The site considered here on SecB, a protein-export chaperone from Porphyromonas, is chemically awkward. It lies mostly on strands, with acidic and basic side chains mixed among a few nonpolar ones, so a binder has to make up for the water it displaces without forcing like charges together. None of these binders has been made or assayed, and all structures and outcomes are computed.

Target sequence: MAGQGKAATFTLKSYRFLQVSMDFEAQEGATLSVSFDPYGEYSKATGEYKLRLITRVSSEEKEFISTTLQVVFGFTEPIELSEIPDYFYPNCMAIVFPYVRSFLSTLSLQANVPPIILPIINFSDLQGLLKRNTKEVE

Starting antibody Fv: VH: QVQLVQSGAEVKKPGASVKVSCKASGYNFTTLTINWVRQAPGQGLEWMGEILPLDGNTYYDEKFQGRVTMTRDTSISTAYMELSRLRSDDTAVYYCARTGANSSGDLLYWGQGTTVTVSS VL: DIQMTQSPSFLSASVGDRVTITCRASQSVSSFLAWYQQKPEKAPKRLIYKASTLSSGVPSRFSGSGSGTEFTLTISSLQPEDFATYYCQQQEKLPDTFGQGTKLEIK

Folding the sequences together gives this model.
Amino acid sequence: MAGQGKAATFTLKSYRFLQVSMDFEAQEGATLSVSFDPYGEYSKATGEYKLRLITRVSSEEKEFISTTLQVVFGFTEPIELSEIPDYFYPNCMAIVFPYVRSFLSTLSLQANVPPIILPIINFSDLQGLLKRNTKEVE
Amino acid sequence: QVQLVQSGAEVKKPGASVKVSCKASGYNFTTLTINWVRQAPGQGLEWMGEILPLDGNTYYDEKFQGRVTMTRDTSISTAYMELSRLRSDDTAVYYCARTGANSSGDLLYWGQGTTVTVSS
Amino acid sequence: DIQMTQSPSFLSASVGDRVTITCRASQSVSSFLAWYQQKPEKAPKRLIYKASTLSSGVPSRFSGSGSGTEFTLTISSLQPEDFATYYCQQQEKLPDTFGQGTKLEIK
Repeated sequence: MAGQGKAATFTLKSYRFLQVSMDFEAQEGATLSVSFDPYGEYSKATGEYKLRLITRVSSEEKEFISTTLQVVFGFTEPIELSEIPDYFYPNCMAIVFPYVRSFLSTLSLQANVPPIILPIINFSDLQGLLKRNTKEVE
Repeated sequence: QVQLVQSGAEVKKPGASVKVSCKASGYNFTTLTINWVRQAPGQGLEWMGEILPLDGNTYYDEKFQGRVTMTRDTSISTAYMELSRLRSDDTAVYYCARTGANSSGDLLYWGQGTTVTVSS
Repeated sequence: DIQMTQSPSFLSASVGDRVTITCRASQSVSSFLAWYQQKPEKAPKRLIYKASTLSSGVPSRFSGSGSGTEFTLTISSLQPEDFATYYCQQQEKLPDTFGQGTKLEIK
């Protein structure tokens, strides 16, 4: 098991959608795909982990929606970046995914296009990407 | 249609700096990383670093740390790579490339390359 | 840093041959591996990403397999236009290192 085996002591402090891009001039009936590009910044000084989760919905060559969700998590005590438990990475994304799902459903519904409803996502497949994209900041 | 267009060839003397531009079009510039990769004559590809245009965060290969600076100007959808204290072994073609969706780090769209020649 | 080693470094084959190029990582990269084709004086072209997913517009004779530390690019029936240098690249851990390349020549 990766990580230290201790219970995670972190909380969700805040979230905000930083950027939303929409373009619904795509052809009807197109097969949609969804992708996620997660990024992280960790400050040992504050114990805060900032997740930026970029979600894109597209068909073939055309992007319909992209969103950037920024999330701040706080660890109870400042720890080294290397001490963040491996289970944090998939869990932090899973915790905030319902916000992304709800936001996309709301946007598509209000735009009077067929609702975009994201499927259940297994974020264990993205934990490596988030770890790779996590940088320590001052 | 996604396109990355780089600035033209440069000839520099040792000790100088070079700044290569990469203008992006056909997609939302801010949400996908731009990577810089170089290739010396007759050699393989060498990853230099990346930048996320949204916030300007970068990661540089240790080999270039202290000599490379990657920046962007989101108002004109352009990324920049500046390499300082040039040496003759920095002679190479420099590419910018954009990652593919769903796979941060794999490089789907490539610029045409910028030849930088460092000679006295 | 994760070292990526390709074999062979040079390969000569005939049109119609099945060609296999191997990429080995110094530590697991899971499935975060891409394959590129580069022709002389051209930028690289992504062929395969996530170890086995074929890029749009790439002929089906190209395929990728493997996970962890061992990966294979296969060309099932070599064509004259496949003369190029091939690179693997991992994306599991920054810096995103490339293999040294495999130059493929057509007999």

Binder residues carry H: for the heavy chain or L: for the light chain, and target residues have no prefix. Numbering is sequential along each chain and follows no antibody scheme. Each trial makes a mutation in the template, the best design so far.

## Trial 1: H:Ala101 to Ile

This trial puts isoleucine in place of H:Ala101 in CDR-H3. The starting design cannot be placed reliably on the target, so the alanine's contacts are unknown. The isoleucine variant is predicted to bind better and becomes the template. H:Ile101 lies against Arg56 and Glu61, which suggests that a larger nonpolar group can use the hydrocarbon stems of these charged residues.

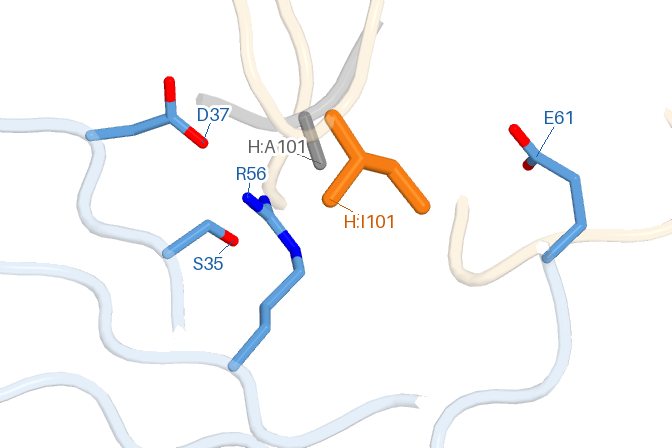
Isoleucine (orange) in place of H:Ala101 (gray), with target residues Ser35, Asp37, Arg56 and Glu61 in blue. Throughout, dashed lines are the polar contacts of just the one model drawn; a bond that most other predictions lack is treated as absent in the text.

## Trial 2: L:Leu94 to Glu

Glutamate goes in place of L:Leu94, a CDR-L3 residue resting against Arg132. For this variant, we'd expect binding to be far weaker than the template's. No dependable binding arrangement remains. Although glutamate could in principle pair with arginine, nonpolar contact seems to matter more here.

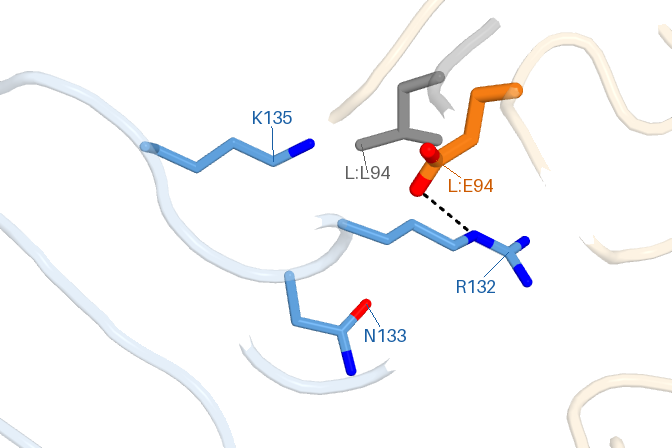
Glutamate in place of L:Leu94, with Arg132, Asn133 and Lys135.

## Trial 3: L:Glu92 to Gln

The mutation is glutamine in place of L:Glu92, which grazes Gly128 and Arg132 from CDR-L3. Given this change, the binder is predicted to bind much as before, and the template stays. Glutamine makes the same faint contacts, so the charge probably contributes little.

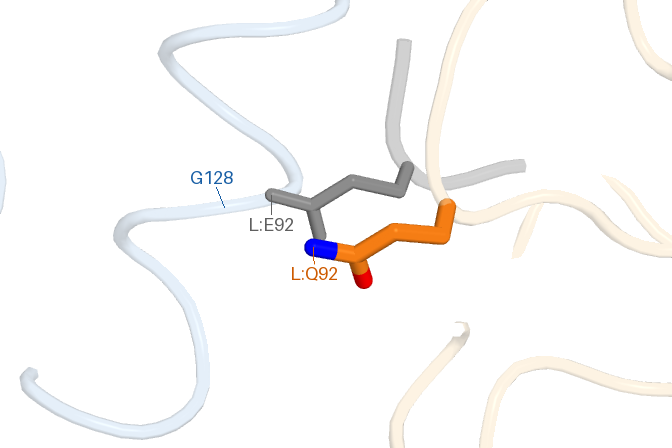
Glutamine in place of L:Glu92, with Gly128.

## Trial 4: H:Ile101 to Val

Valine in place of H:Ile101 shortens the side chain that meets Arg56 and Glu61. Under this mutation, predicted affinity goes down. The binder's placement becomes uncertain, as it is with alanine. Both smaller residues may lack the reach to cover this patch.

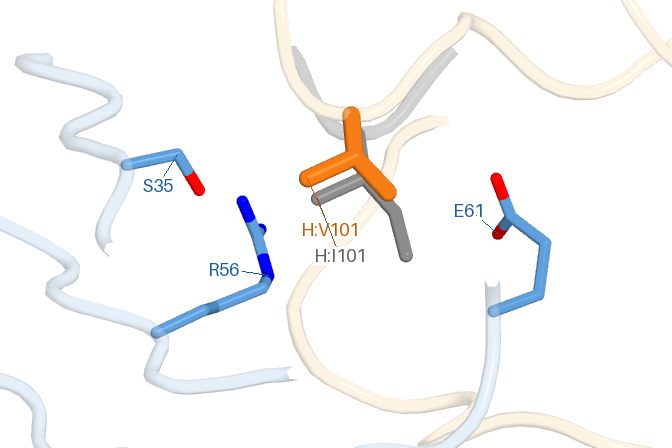
Valine in place of H:Ile101, with Ser35, Arg56 and Glu61.

## Trial 5: H:Asn57 to Glu

In CDR-H2, glutamate goes in place of H:Asn57, which hydrogen-bonds to Glu41 and lies against Lys135. In the model, the glutamate form grips the target much less tightly. It has no well-defined position on SecB. A likely cause is the exchange of a hydrogen-bond donor for a negative charge beside Glu41.

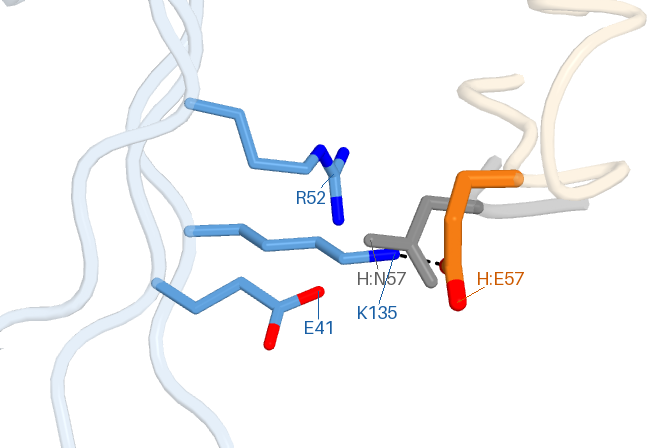
Glutamate in place of H:Asn57, with Glu41, Arg52 and Lys135.

## Trial 6: H:Thr31 to Phe

This trial puts phenylalanine in place of H:Thr31 in CDR-H1. The threonine sits against Ile54 and hydrogen-bonds to Arg56 through both backbone and side chain. The phenylalanine variant binds far worse, according to the prediction. Its contacts cannot be assigned, but the ring lacks threonine's hydroxyl and may be too large for the space.

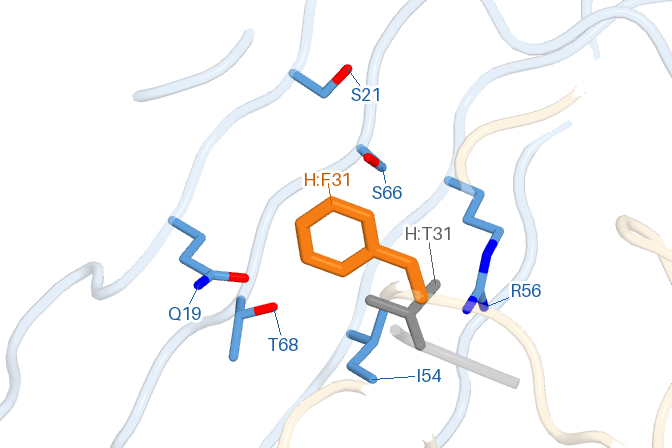
Phenylalanine in place of H:Thr31, with Gln19, Ile54 and Arg56.

## Trial 7: H:Ser103 to Met

Methionine goes in place of H:Ser103, a CDR-H3 residue that only brushes Asp37 and Leu129. We'd expect this variant's binding to be much weaker than the template's. No reliable complex emerges. The serine's faint side-chain contacts do not explain so large a loss, though the loop may have little room for methionine.

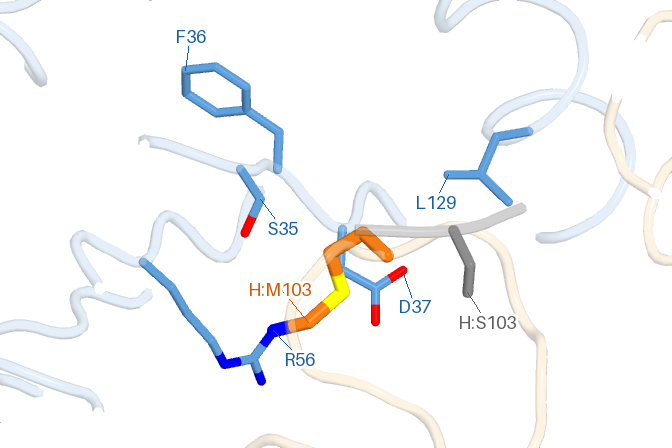
Methionine in place of H:Ser103, with Phe36, Asp37 and Leu129.

## Trial 8: H:Ser104 to Lys

Next along the loop, lysine goes in place of H:Ser104, which has marginal contact with Leu129. If given this lysine, the binder is expected to bind worse. Its position on the target is again unresolved. Repulsion from nearby Arg132 is a possible reason, though no contact shows it.

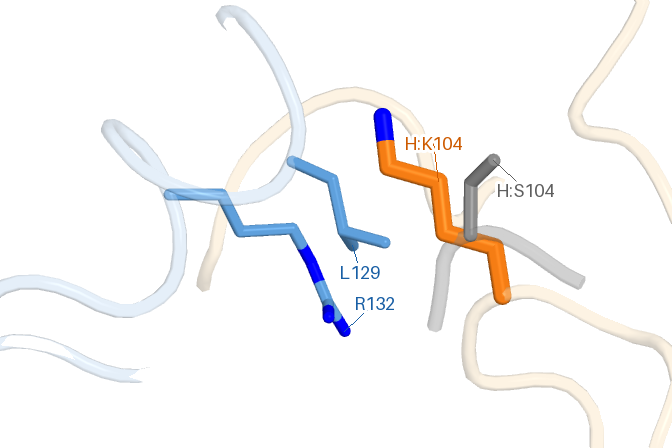
Lysine in place of H:Ser104, with Leu129 and Arg132.

## Trial 9: H:Thr31 to Tyr

Tyrosine in place of H:Thr31 puts a hydroxyl-bearing ring where threonine meets Ile54 and Arg56. Under this mutation, computed affinity falls sharply. As with phenylalanine, the binder finds no settled placement. Bulk is the likely shared problem, and a hydroxyl at the ring's far end is poorly placed to stand in for threonine's.

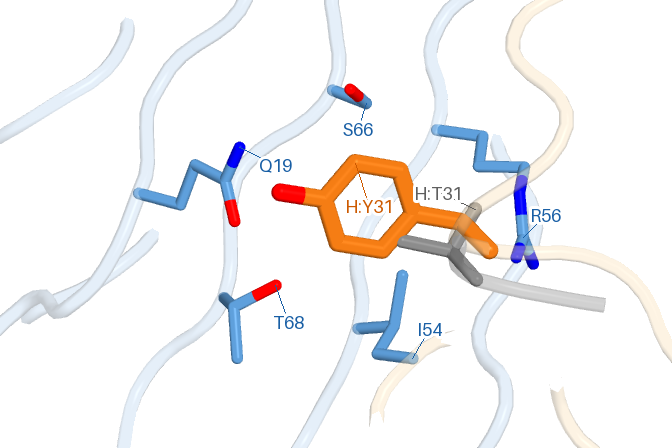
Tyrosine in place of H:Thr31, with Gln19, Ile54 and Arg56.

## Trial 10: L:Asp96 to Asn

In CDR-L3, asparagine goes in place of L:Asp96, which forms a salt bridge with Arg132. The asparagine form is predicted to hold the target far less tightly. Its bound arrangement cannot be trusted. Because the two side chains are nearly the same size, the result points to the negative charge as the feature that matters.

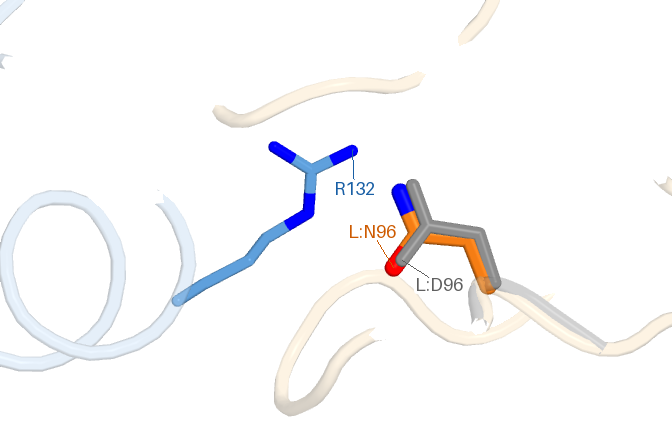
Asparagine in place of L:Asp96, with Arg132, the variant overlaid on the template's pose.

## Trial 11: H:Leu32 to Tyr

The mutation is tyrosine in place of H:Leu32, a CDR-H1 residue lying against Arg56. The tyrosine variant binds far better in the prediction and becomes the template, keeping H:Ile101.

H:Tyr32 both presses against and hydrogen-bonds to Arg56 and Glu63. A flat ring tipped with a hydroxyl plausibly suits this charged pair better than leucine, which offers only nonpolar surface. The surroundings shift too: H:Ile101 gains contact with Ser58 and Glu63, and H:Thr33 exchanges packing against Tyr39 for a hydrogen bond. Glu61 loses its salt bridge with H:Arg98 and its contact with H:Tyr109.

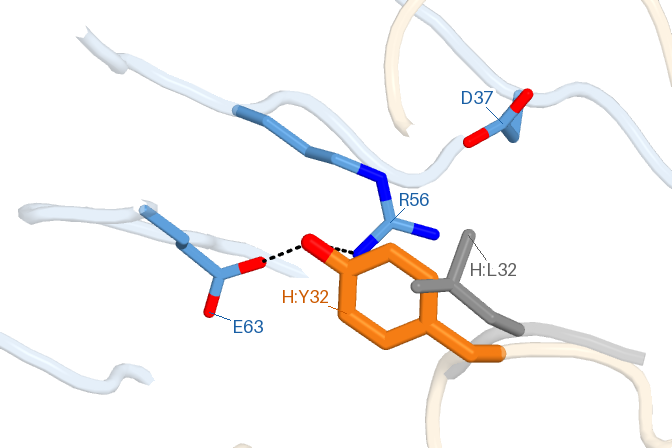
Tyrosine in place of H:Leu32, with Asp37, Arg56 and Glu63.

## Trial 12: H:Asn28 to Gly

Glycine goes in place of H:Asn28, which hydrogen-bonds to Gln19 from CDR-H1. For the glycine variant, we'd expect binding roughly on par with the template's, and it is not carried forward. Glycine makes no lasting contact, and H:Leu108 comes away from Glu61. The asparagine's hydrogen bond seems dispensable, perhaps because water serves Gln19 equally well.

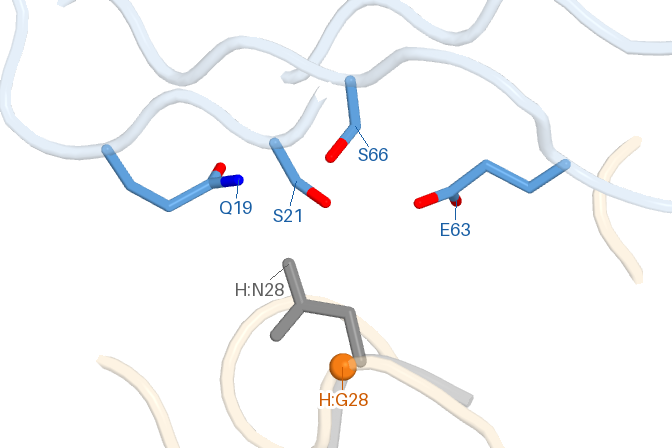
Glycine in place of H:Asn28, with Gln19, Ser21, Glu63 and Ser66.

## Trial 13: H:Asn28 to Leu

Leucine in place of H:Asn28 swaps the same partner of Gln19 for a nonpolar group. Given leucine, the binder is predicted to bind about as well, and the template is unchanged. H:Leu28 skims Gln19, Ser21 and Ser66, H:Thr33 returns from hydrogen bonding to packing against Tyr39, and H:Leu108 again leaves Glu61. Position 28 appears tolerant of quite different residues.

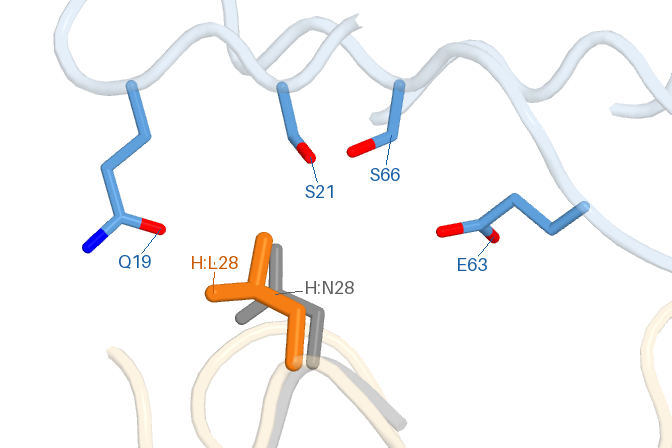
Leucine in place of H:Asn28, with Gln19, Ser21, Glu63 and Ser66.

## Trial 14: H:Gly100 to Arg

This trial puts arginine in place of H:Gly100, which lightly touches Glu61 from CDR-H3. Under this mutation, modelled affinity goes down. The arginine forms no stable contact, even with Glu61. Neighbouring H:Ile101 loses its contact with Arg56 and its backbone hydrogen bond to Ser35, while H:Thr33 trades its hydrogen bond to Tyr39 for packing. Glycine may permit a loop shape that seats the isoleucine.

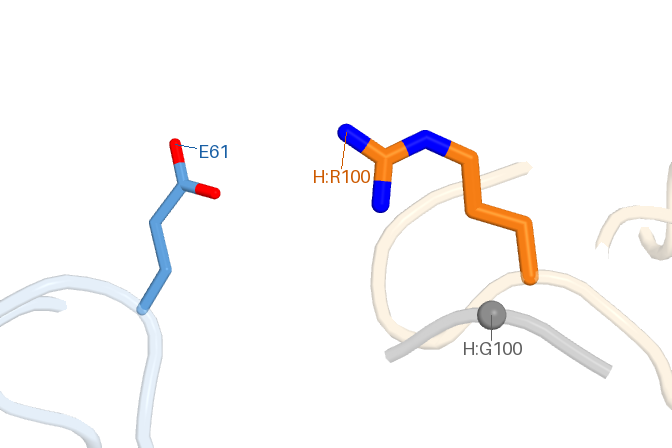
Arginine in place of H:Gly100, with Glu61.

## Trial 15: H:Thr31 to Asp

Aspartate in place of H:Thr31 brings a small acid to the position that touches Ile54 and hydrogen-bonds to Arg56. The aspartate form is computed to grip less tightly. It keeps the Ile54 contact and the backbone bond to Arg56, but its side chain bonds to Gln19 instead of the arginine.

Elsewhere, H:Ile101 parts from Ser58 and Glu63, and H:Leu108 from Glu61. New contact between H:Leu54 and Arg52, and a backbone hydrogen bond from L:Ser56 to Glu61, apparently do not compensate. Taken with the aromatic variants, this suggests a need for a compact, neutral hydroxyl side chain.

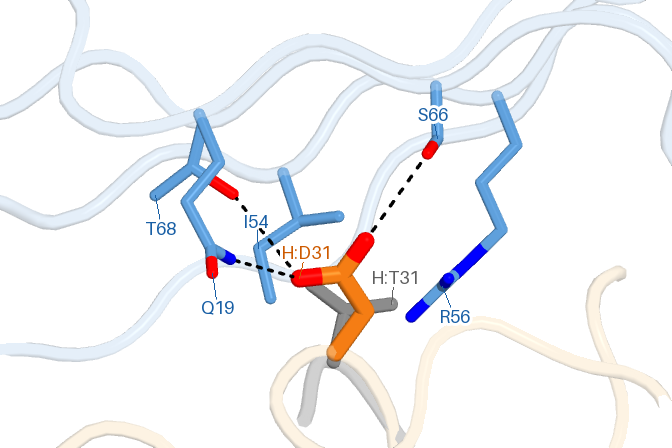
Aspartate in place of H:Thr31, with Gln19, Ile54 and Arg56.

## Trial 16: L:Asp96 to Tyr

Tyrosine goes in place of L:Asp96, the light chain's salt-bridge partner for Arg132. The tyrosine variant is predicted to bind far worse. It lies against Arg132 and hydrogen-bonds to it, but the ion pair is gone, as is the one between H:Glu50 and Arg132. Hydrogen bonds from the side chains of H:Thr31 to Arg56 and H:Thr33 to Tyr39 also disappear. As with asparagine, a neutral polar group seems unable to replace the charge.

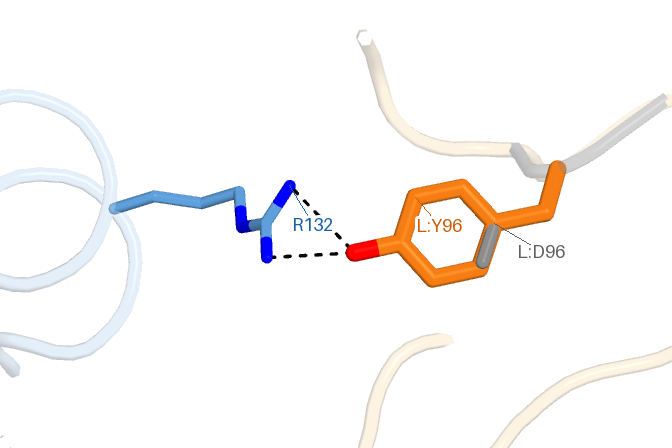
Tyrosine in place of L:Asp96, with Arg132, the template overlaid on the variant's pose.

## Trial 17: H:Asp106 to Ala

The mutation is alanine in place of H:Asp106, a CDR-H3 residue with no persistent target contact. For this variant, we'd expect binding stronger than the template's, and it is carried forward.

Alanine makes no lasting contact either, so the effect is presumably indirect. H:Arg98 regains its salt bridge with Glu61, H:Asn102 settles against Ser35, and H:Thr33 switches from hydrogen bonding to packing against Tyr39. Hydrogen bonds from the H:Ile101 backbone to Ser35 and from H:Ser103 to the Phe36 backbone are lost. Removing the acid may free H:Arg98 or reshape the loop, but the contacts do not settle the cause.

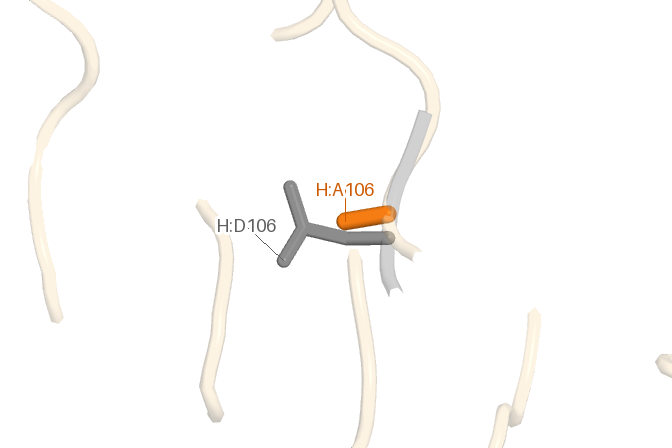
Alanine in place of H:Asp106, with no target residue near enough to be drawn.

## The resulting design

The best design has tyrosine in place of H:Leu32, isoleucine in place of H:Ala101 and alanine in place of H:Asp106. It is predicted to bind far better than the starting Fv, and its interface is modelled with confidence.

Final sequence: VH: QVQLVQSGAEVKKPGASVKVSCKASGYNFTTYTINWVRQAPGQGLEWMGEILPLDGNTYYDEKFQGRVTMTRDTSISTAYMELSRLRSDDTAVYYCARTGINSSGALLYWGQGTTVTVSS VL: DIQMTQSPSFLSASVGDRVTITCRASQSVSSFLAWYQQKPEKAPKRLIYKASTLSSGVPSRFSGSGSGTEFTLTISSLQPEDFATYYCQQQEKLPDTFGQGTKLEIK

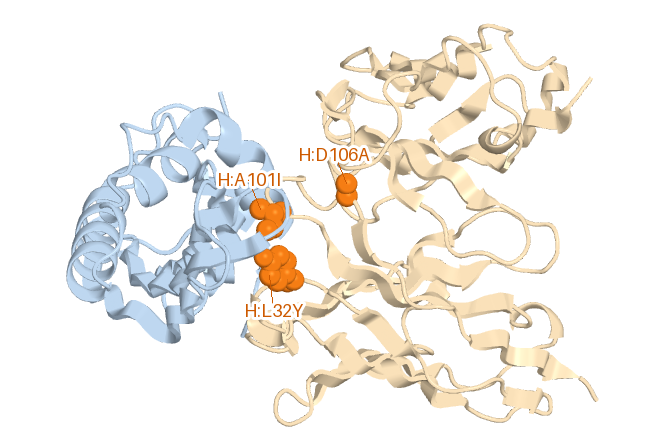
The whole final complex, with the target pale blue, the binder pale orange and the mutated side chains as orange spheres.

## What this target wants

Around Arg56, Glu61 and Glu63, the predictions favor close packing combined with neutral hydrogen-bonding groups: compact H:Thr31, aromatic H:Tyr32 with its hydroxyl, and H:Ile101, which does better than shorter nonpolar residues. At Arg132 they favor the negative charge of L:Asp96 alongside nonpolar L:Leu94, and beside Glu41 the neutral amide of H:Asn57. The modelled interface also pairs H:Glu50 with Arg132, H:Asp55 with Arg52, and H:Arg98 and framework residue L:Arg46 with Glu61, though no trial tests these binder positions.

The predictions favor keeping H:Gly100, H:Ser103 and H:Ser104 small, and prefer alanine to aspartate at H:106, while H:28 and L:92 tolerate the changes tried. They argue against rings or aspartate at H:31, glutamate at H:57 or L:94, and loss of the charge at L:96. An opposite charge nearby on the target is not reason enough to add a charged residue, since every such mutation tried here lowers predicted binding.